# Side-chain swaps in a minibinder against a histone

The target is a histone.

Target sequence: MVKDFPLHSLEKLAKRVGVERISKEALIELREILLEIANDIARDAVEICSHAKRVTIKKSDVQLASKKYREKL

Starting minibinder: SDEDELLQKLMEQAYINIAELIVEIAAEVAENGSRAKNILAAFALEVAKEILENIEPEELKDEAKEVIKEIEKMIKRLEKKLKEQAEEEQ

The two are predicted to dock like this:
């Protein structure tokens, strides 16, 4: 059961670097957004692999599927 | 069906590769050492752990289980480094 993301550890680190007022609700929402992005990348990587008619995911499939997010960073 | 089983295996492989990529990015981010970057690295490691925890272990081959164990070792090592860096910044 993944009831709680390990928010206590993240809160402790955020407070040490000056982000003292980030709420538990904000962390939960950020977690959901990042997991949804990961799911989107996984689906795209599978489609890249399947288009190439392969049965094994390559790291390059994941790297290509994630490119749109890496360019924003 | 056979197609559904292949899709599931490909999705599991993709999640394992994503978790590994996230850990590699977290390690790279942590190397450059700012406090904000260290928070991002720690958060990324928690996301990678959650991705791995959601993979059904009964459907994994032994080879995939060993890869996951290696990723978990990388995560623990980097978490220790980040904790030590945060304590030094006091």

All structures and binding effects described here are predicted by computation, and none is measured.

## Trial 1: Q13N and F43W

With Q13N and F43W together, the binder is predicted to bind more weakly. One shortens an amide side chain in its first helix, and the other enlarges an aromatic ring in its second. Neither this variant nor the starting design docks convincingly, so contacts cannot explain the loss.

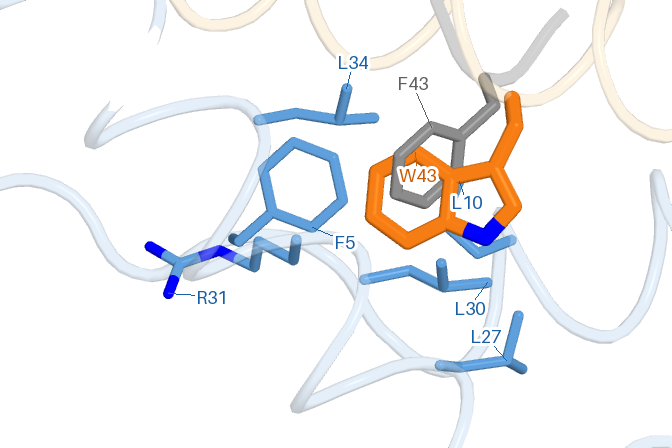
F43W near target Phe5, Leu10, Leu27, Leu30, Arg31 and Leu34, with the old side chain gray, the new one orange and target residues blue. In every panel, a dashed line is a polar contact in that particular model; only those that persist from model to model count as bonds in the text.

## Trial 2: N17S

N17S leaves predicted binding about the same. It trades one small polar residue for another in the binder's first helix, and the placement on the target stays uncertain.

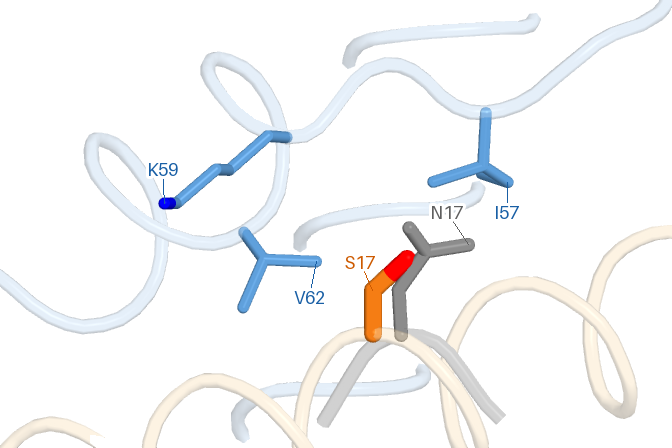
N17S with target Ile57, Lys59 and Val62.

## Trial 3: E50Q

E50Q is predicted to be tolerated. It removes a negative charge from the binder's second helix, but without a dependable binding mode this says little about the charge's value.

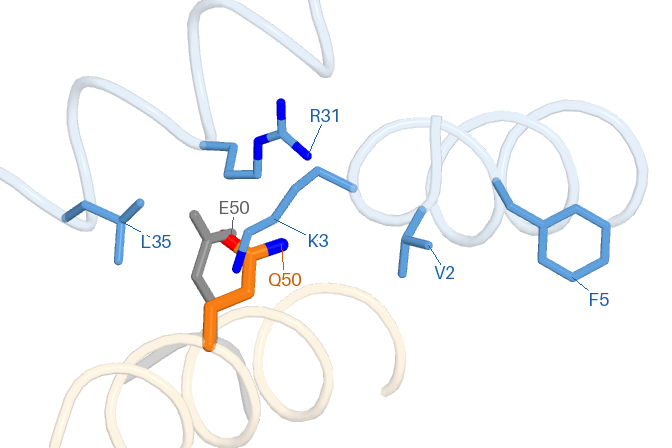
E50Q beside target Phe5, Arg31 and Leu35.

## Trial 4: L10A

The modelled interface deteriorates with L10A. Alanine strips most of the hydrophobic side chain from this first-helix position, though the docking is too uncertain to identify a lost contact.

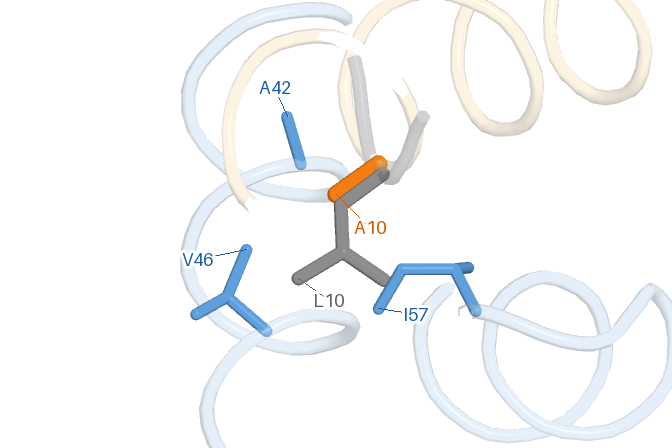
L10A with target Ala42, Val46 and Ile57, the old binder overlaid on the new pose.

## Trial 5: I51T

I51T is predicted to destabilize the complex. Threonine makes this spot on the binder's second helix smaller and more polar. Lost hydrophobic surface could be the cause, but there is no reliable pose to check.

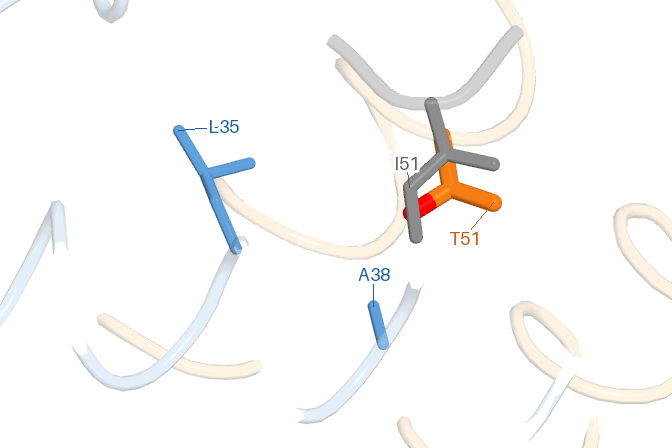
I51T near target Leu35 and Ala38.

## Trial 6: L10I and E87Q

Predicted binding is weaker with L10I and E87Q. The first moves a side-chain branch next to the binder's backbone, which helices tend to dislike, and the second neutralizes a charge in its third helix. Docking remains unresolved, and neither swap can be singled out.

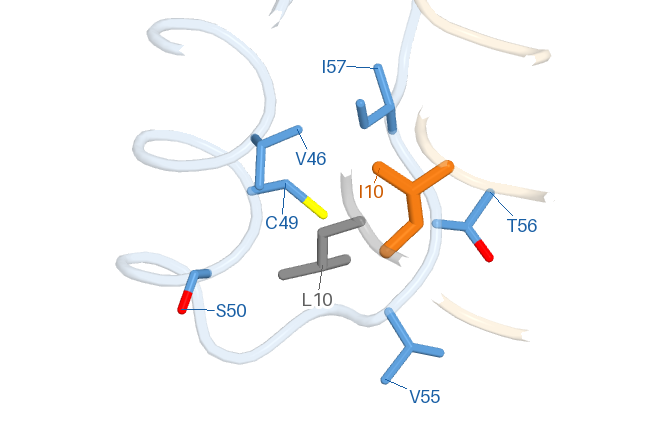
L10I with target Val46, Cys49, Val55 and Ile57.

## Trial 7: L21A and V47I

L21A with V47I makes little difference to predicted binding. Contacts can be read this time: binder Ile47, in the second helix, rests against target Arg31 and Leu34, while binder Ala21, in the first, finds no consistent partner. The starting design remains the current lead.

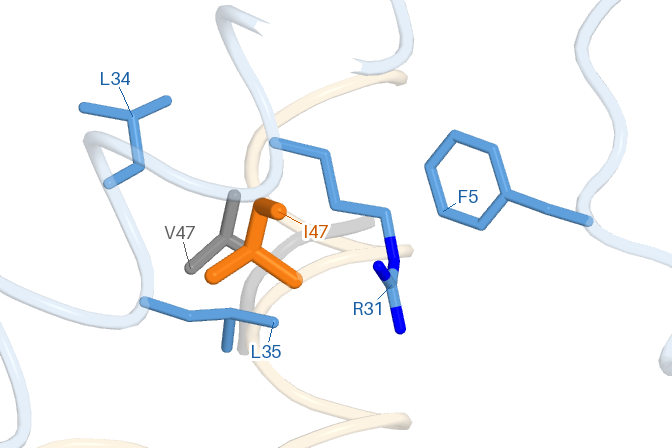
V47I among target Phe5, Arg31, Leu34 and Leu35.

## Trial 8: L10F

L10F is predicted to be damaging, and the binder has no well-defined position on the target. Smaller, differently branched and now aromatic replacements for binder Leu10 have all accompanied losses that contacts cannot account for.

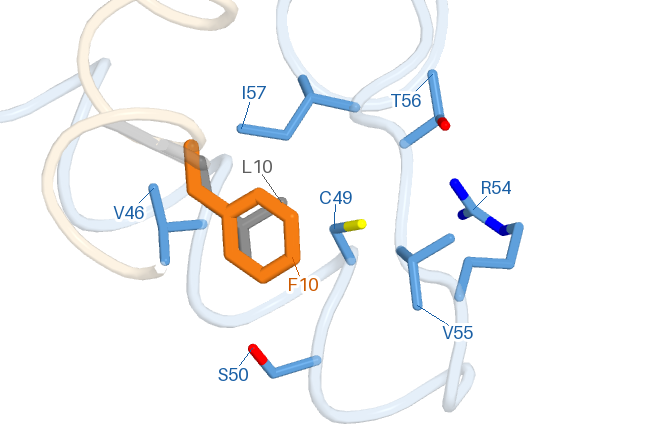
L10F with target Val46, Cys49, Val55 and Ile57.

## Trial 9: N17Y

With N17Y, the binder is predicted to bind far more tightly. Where the Asn17 design had no settled placement, binder Tyr17 lies against target Ile57, Lys58, Lys59 and Val62, where a loop runs into a helix.

A broad ring can cover both hydrophobic side chains and the carbon stems of lysines. That probably anchors the binder in a way the small asparagine and serine cannot. This variant becomes the current lead.

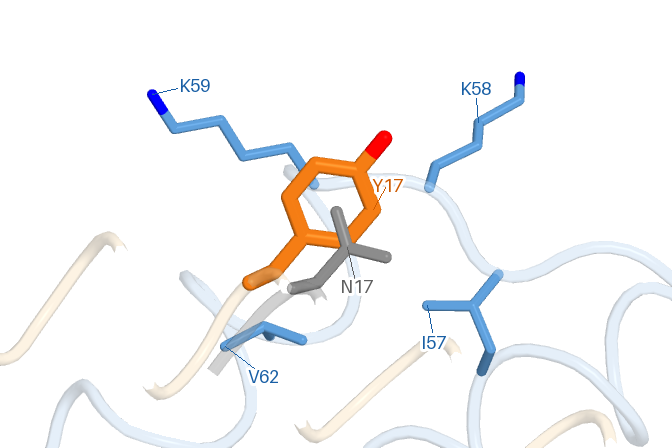
N17Y beside target Ile57, Lys58, Lys59 and Val62.

## Trial 10: L21I and E50Q

Combining L21I and E50Q makes predicted binding much weaker. In the current lead, binder Glu50 forms a salt bridge with target Arg31. Neutral Gln50 gives that up and touches target Phe5 instead. Binder residue 21 shifts from target Arg70 to Val62, and binder Ala14 leaves target Ile57. The broken charge pair is a plausible cause, but it is not isolated here.

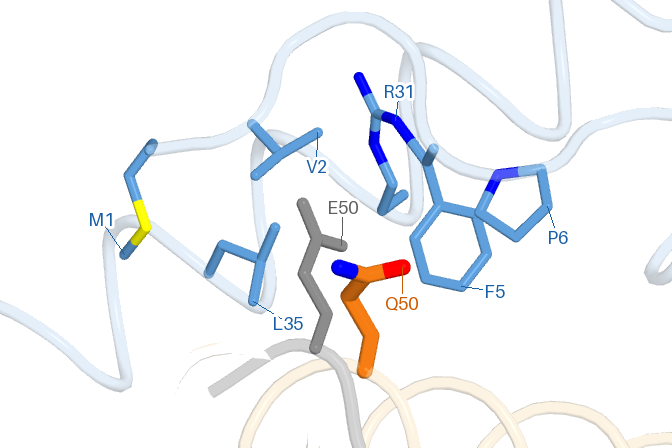
E50Q near target Phe5, Pro6, Arg31 and Leu35.

## Trial 11: E50M

E50M alone is predicted to destabilize the complex severely. Binder Met50 nestles against target Phe5, Arg31 and Leu35 but cannot form glutamate's salt bridge. Binder Ala14 and Leu21 also lose touch with target Ile57 and Arg70, respectively. The new hydrophobic contact apparently fails to repay these losses.

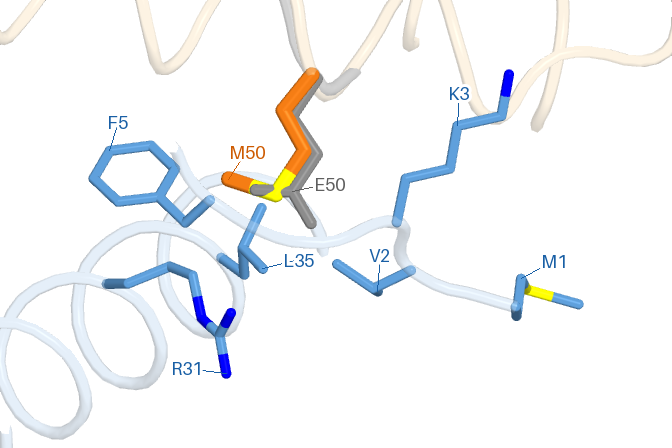
E50M with target Phe5, Arg31 and Leu35.

## Trial 12: L10Q and L82I

The modelled interface improves with L10Q and L82I. Binder Gln10 keeps leucine's contacts with target Val46 and Ile57, drops Thr56, and hydrogen-bonds to the backbone of Val55, which leucine could only lean on. In the binder's third helix, Ile82 reaches target Val17, whereas Leu82 had no regular partner.

Elsewhere, binder Leu7 gains target Val46, and binder Ala42 and Phe43 gain target Leu13. In exchange, binder Gln13 loses its hydrogen bond to the target's Ile57 backbone, binder Ala14 leaves that same residue, and binder Glu20 no longer presses against target Lys59. Either swap could drive the gain, and both join Tyr17 in the current lead.

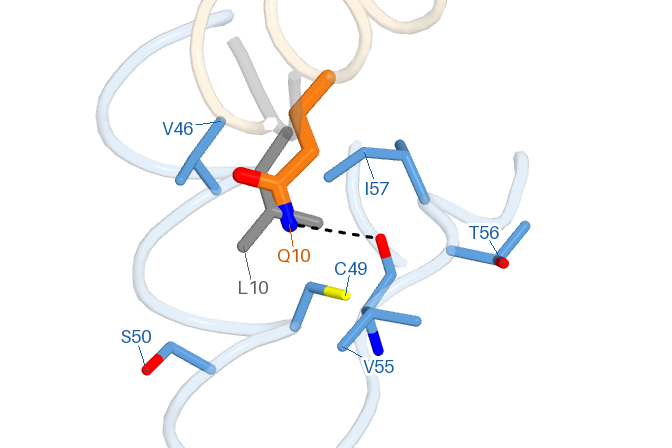
L10Q with target Val46, Val55, Thr56 and Ile57.

## Trial 13: L21I and E50M

The pair L21I and E50M is predicted to be highly damaging. Binder Leu21 only grazes target Ser66 and Arg70, whereas Ile21 meets Val62 and Gln63. Binder Met50 exchanges glutamate's Pro6 contact and Arg31 salt bridge for packing against target Phe5, Arg31 and Leu35. Binder Val47 also loses target Leu10. The result resembles trial 11, which casts suspicion on Met50.

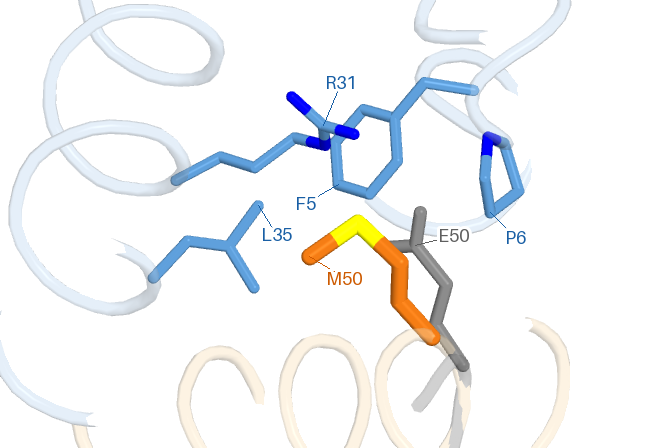
E50M among target Phe5, Pro6, Arg31 and Leu35.

## Trial 14: I18T and E50M

Predicted binding falls steeply with I18T and E50M. In the binder's first helix, Ile18 covers target Ala38, Ile41 and Ala42, and the smaller Thr18 misses Ala42. Binder Met50 touches target Val2, Phe5, Arg31 and Leu35, again without the salt bridge.

Binder Glu46 picks up target Phe5, but binder Leu7, Tyr15 and Phe43 lose target Val46, Ala38 and Leu13, respectively. The disturbance spans both helices and cannot be assigned to one swap.

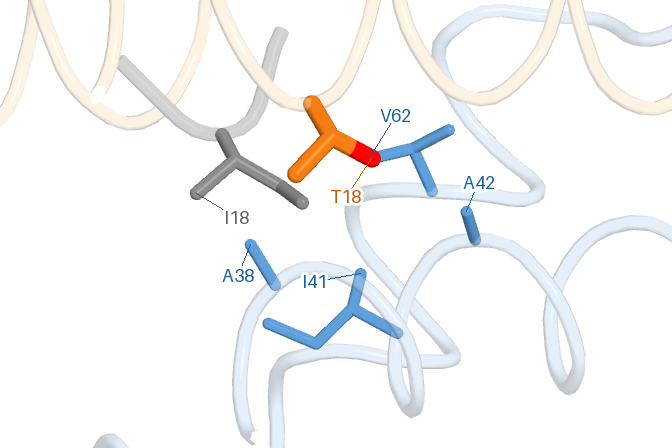
I18T with target Ala38, Ile41, Ala42 and Val62.

## Trial 15: I18T and L21I

I18T and L21I together leave predicted binding essentially unchanged. Binder Thr18 retains only target Ile41, and binder Tyr15 loses target Ala38, while binder Ile21 moves onto target Val62 and Gln63. The swaps may be mild or may offset each other. Their tolerance here points toward position 50 as the trouble in trials 10, 13 and 14.

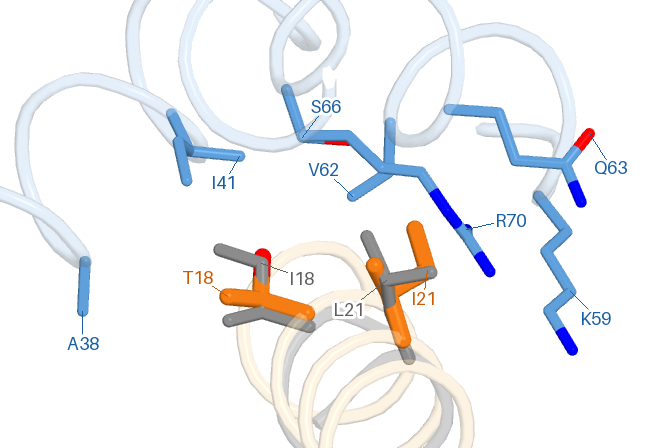
I18T and L21I near target Ala38, Ile41, Val62, Gln63, Ser66 and Arg70.

## Trial 16: E50M and E72D

E50M with E72D is predicted to bind about as tightly as the current lead. The salt bridge to target Arg31 disappears, and binder Met50 settles against target Phe5 and Leu10. Binder Glu46 gains a hydrogen bond to target Ser9, while binder Ile25 loses target Arg70.

Binder residue 72, in the third helix, has no lasting target contact as either glutamate or aspartate. The new hydrogen bond might compensate, but the contacts do not explain how Asp72 would help.

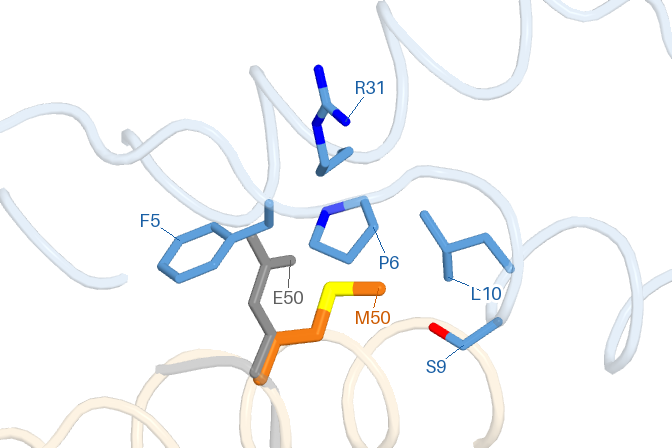
E50M with target Phe5, Pro6, Ser9, Leu10 and Arg31.

## Trial 17: E50M

When E50M is made alone on the current lead, the modelled interface deteriorates sharply. Binder Met50 lies against target Arg31 and Leu35, without the salt bridge or the Pro6 contact. Binder Leu21 gains target Lys59, Val62 and Gln63, but binder Glu28 loses its salt bridge to target Arg70, and binder Ala42 and Phe43 lose target Leu13 and Ala14, respectively.

Glu50 probably helps hold the binder in register, although trial 16 suggests it is not always needed.

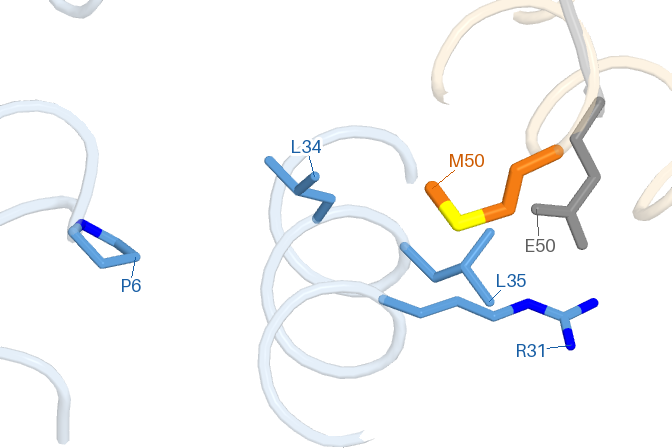
E50M beside target Pro6, Arg31, Leu34 and Leu35.

## What the predictions favor

The best design comes from trial 12. It carries L10Q, N17Y and L82I, has a confidently modelled interface, and is predicted to bind far more tightly than the start.

Final minibinder: SDEDELLQKQMEQAYIYIAELIVEIAAEVAENGSRAKNILAAFALEVAKEILENIEPEELKDEAKEVIKEIEKMIKRLEKKIKEQAEEEQ

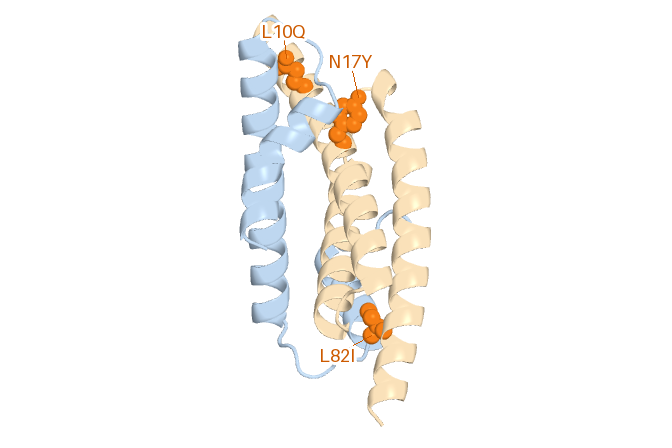
The final complex, with the target pale blue, the binder pale orange and side chains that differ from the start as orange spheres.

The predictions favor a large aromatic side chain at binder position 17, covering target Ile57, Lys58, Lys59 and Val62. Nearby, they favor glutamine at binder position 10, bonded to the target's Val55 backbone, together with isoleucine at 82 against target Val17. Those two are supported only as a pair.

Hydrophobic residues carry much of the remaining modelled interface, though their individual contributions are not established. Binder Met11, Tyr15 and Ile18 line the target helix from Ala38 to Val46. Binder Phe43 sits among target Leu10, Leu13, Ala14, Leu27 and Leu30, while binder Val47 and Ile51 meet target Leu35.

Acidic side chains match the target's positive charges: binder Glu20 and Glu24 pair with Lys59, Glu28 with Arg70, Glu79 with Arg16, and Glu50 with Arg31. Only Glu50 is probed directly, and once Tyr17 is present, replacing it is predicted to be very costly in every case except alongside E72D.

The predictions therefore argue against small polar residues at binder position 17 and against trading Glu50 for hydrophobic contact. With less certainty, since the starting pose is unresolved, they also disfavor alanine or phenylalanine at binder position 10 and threonine at 51.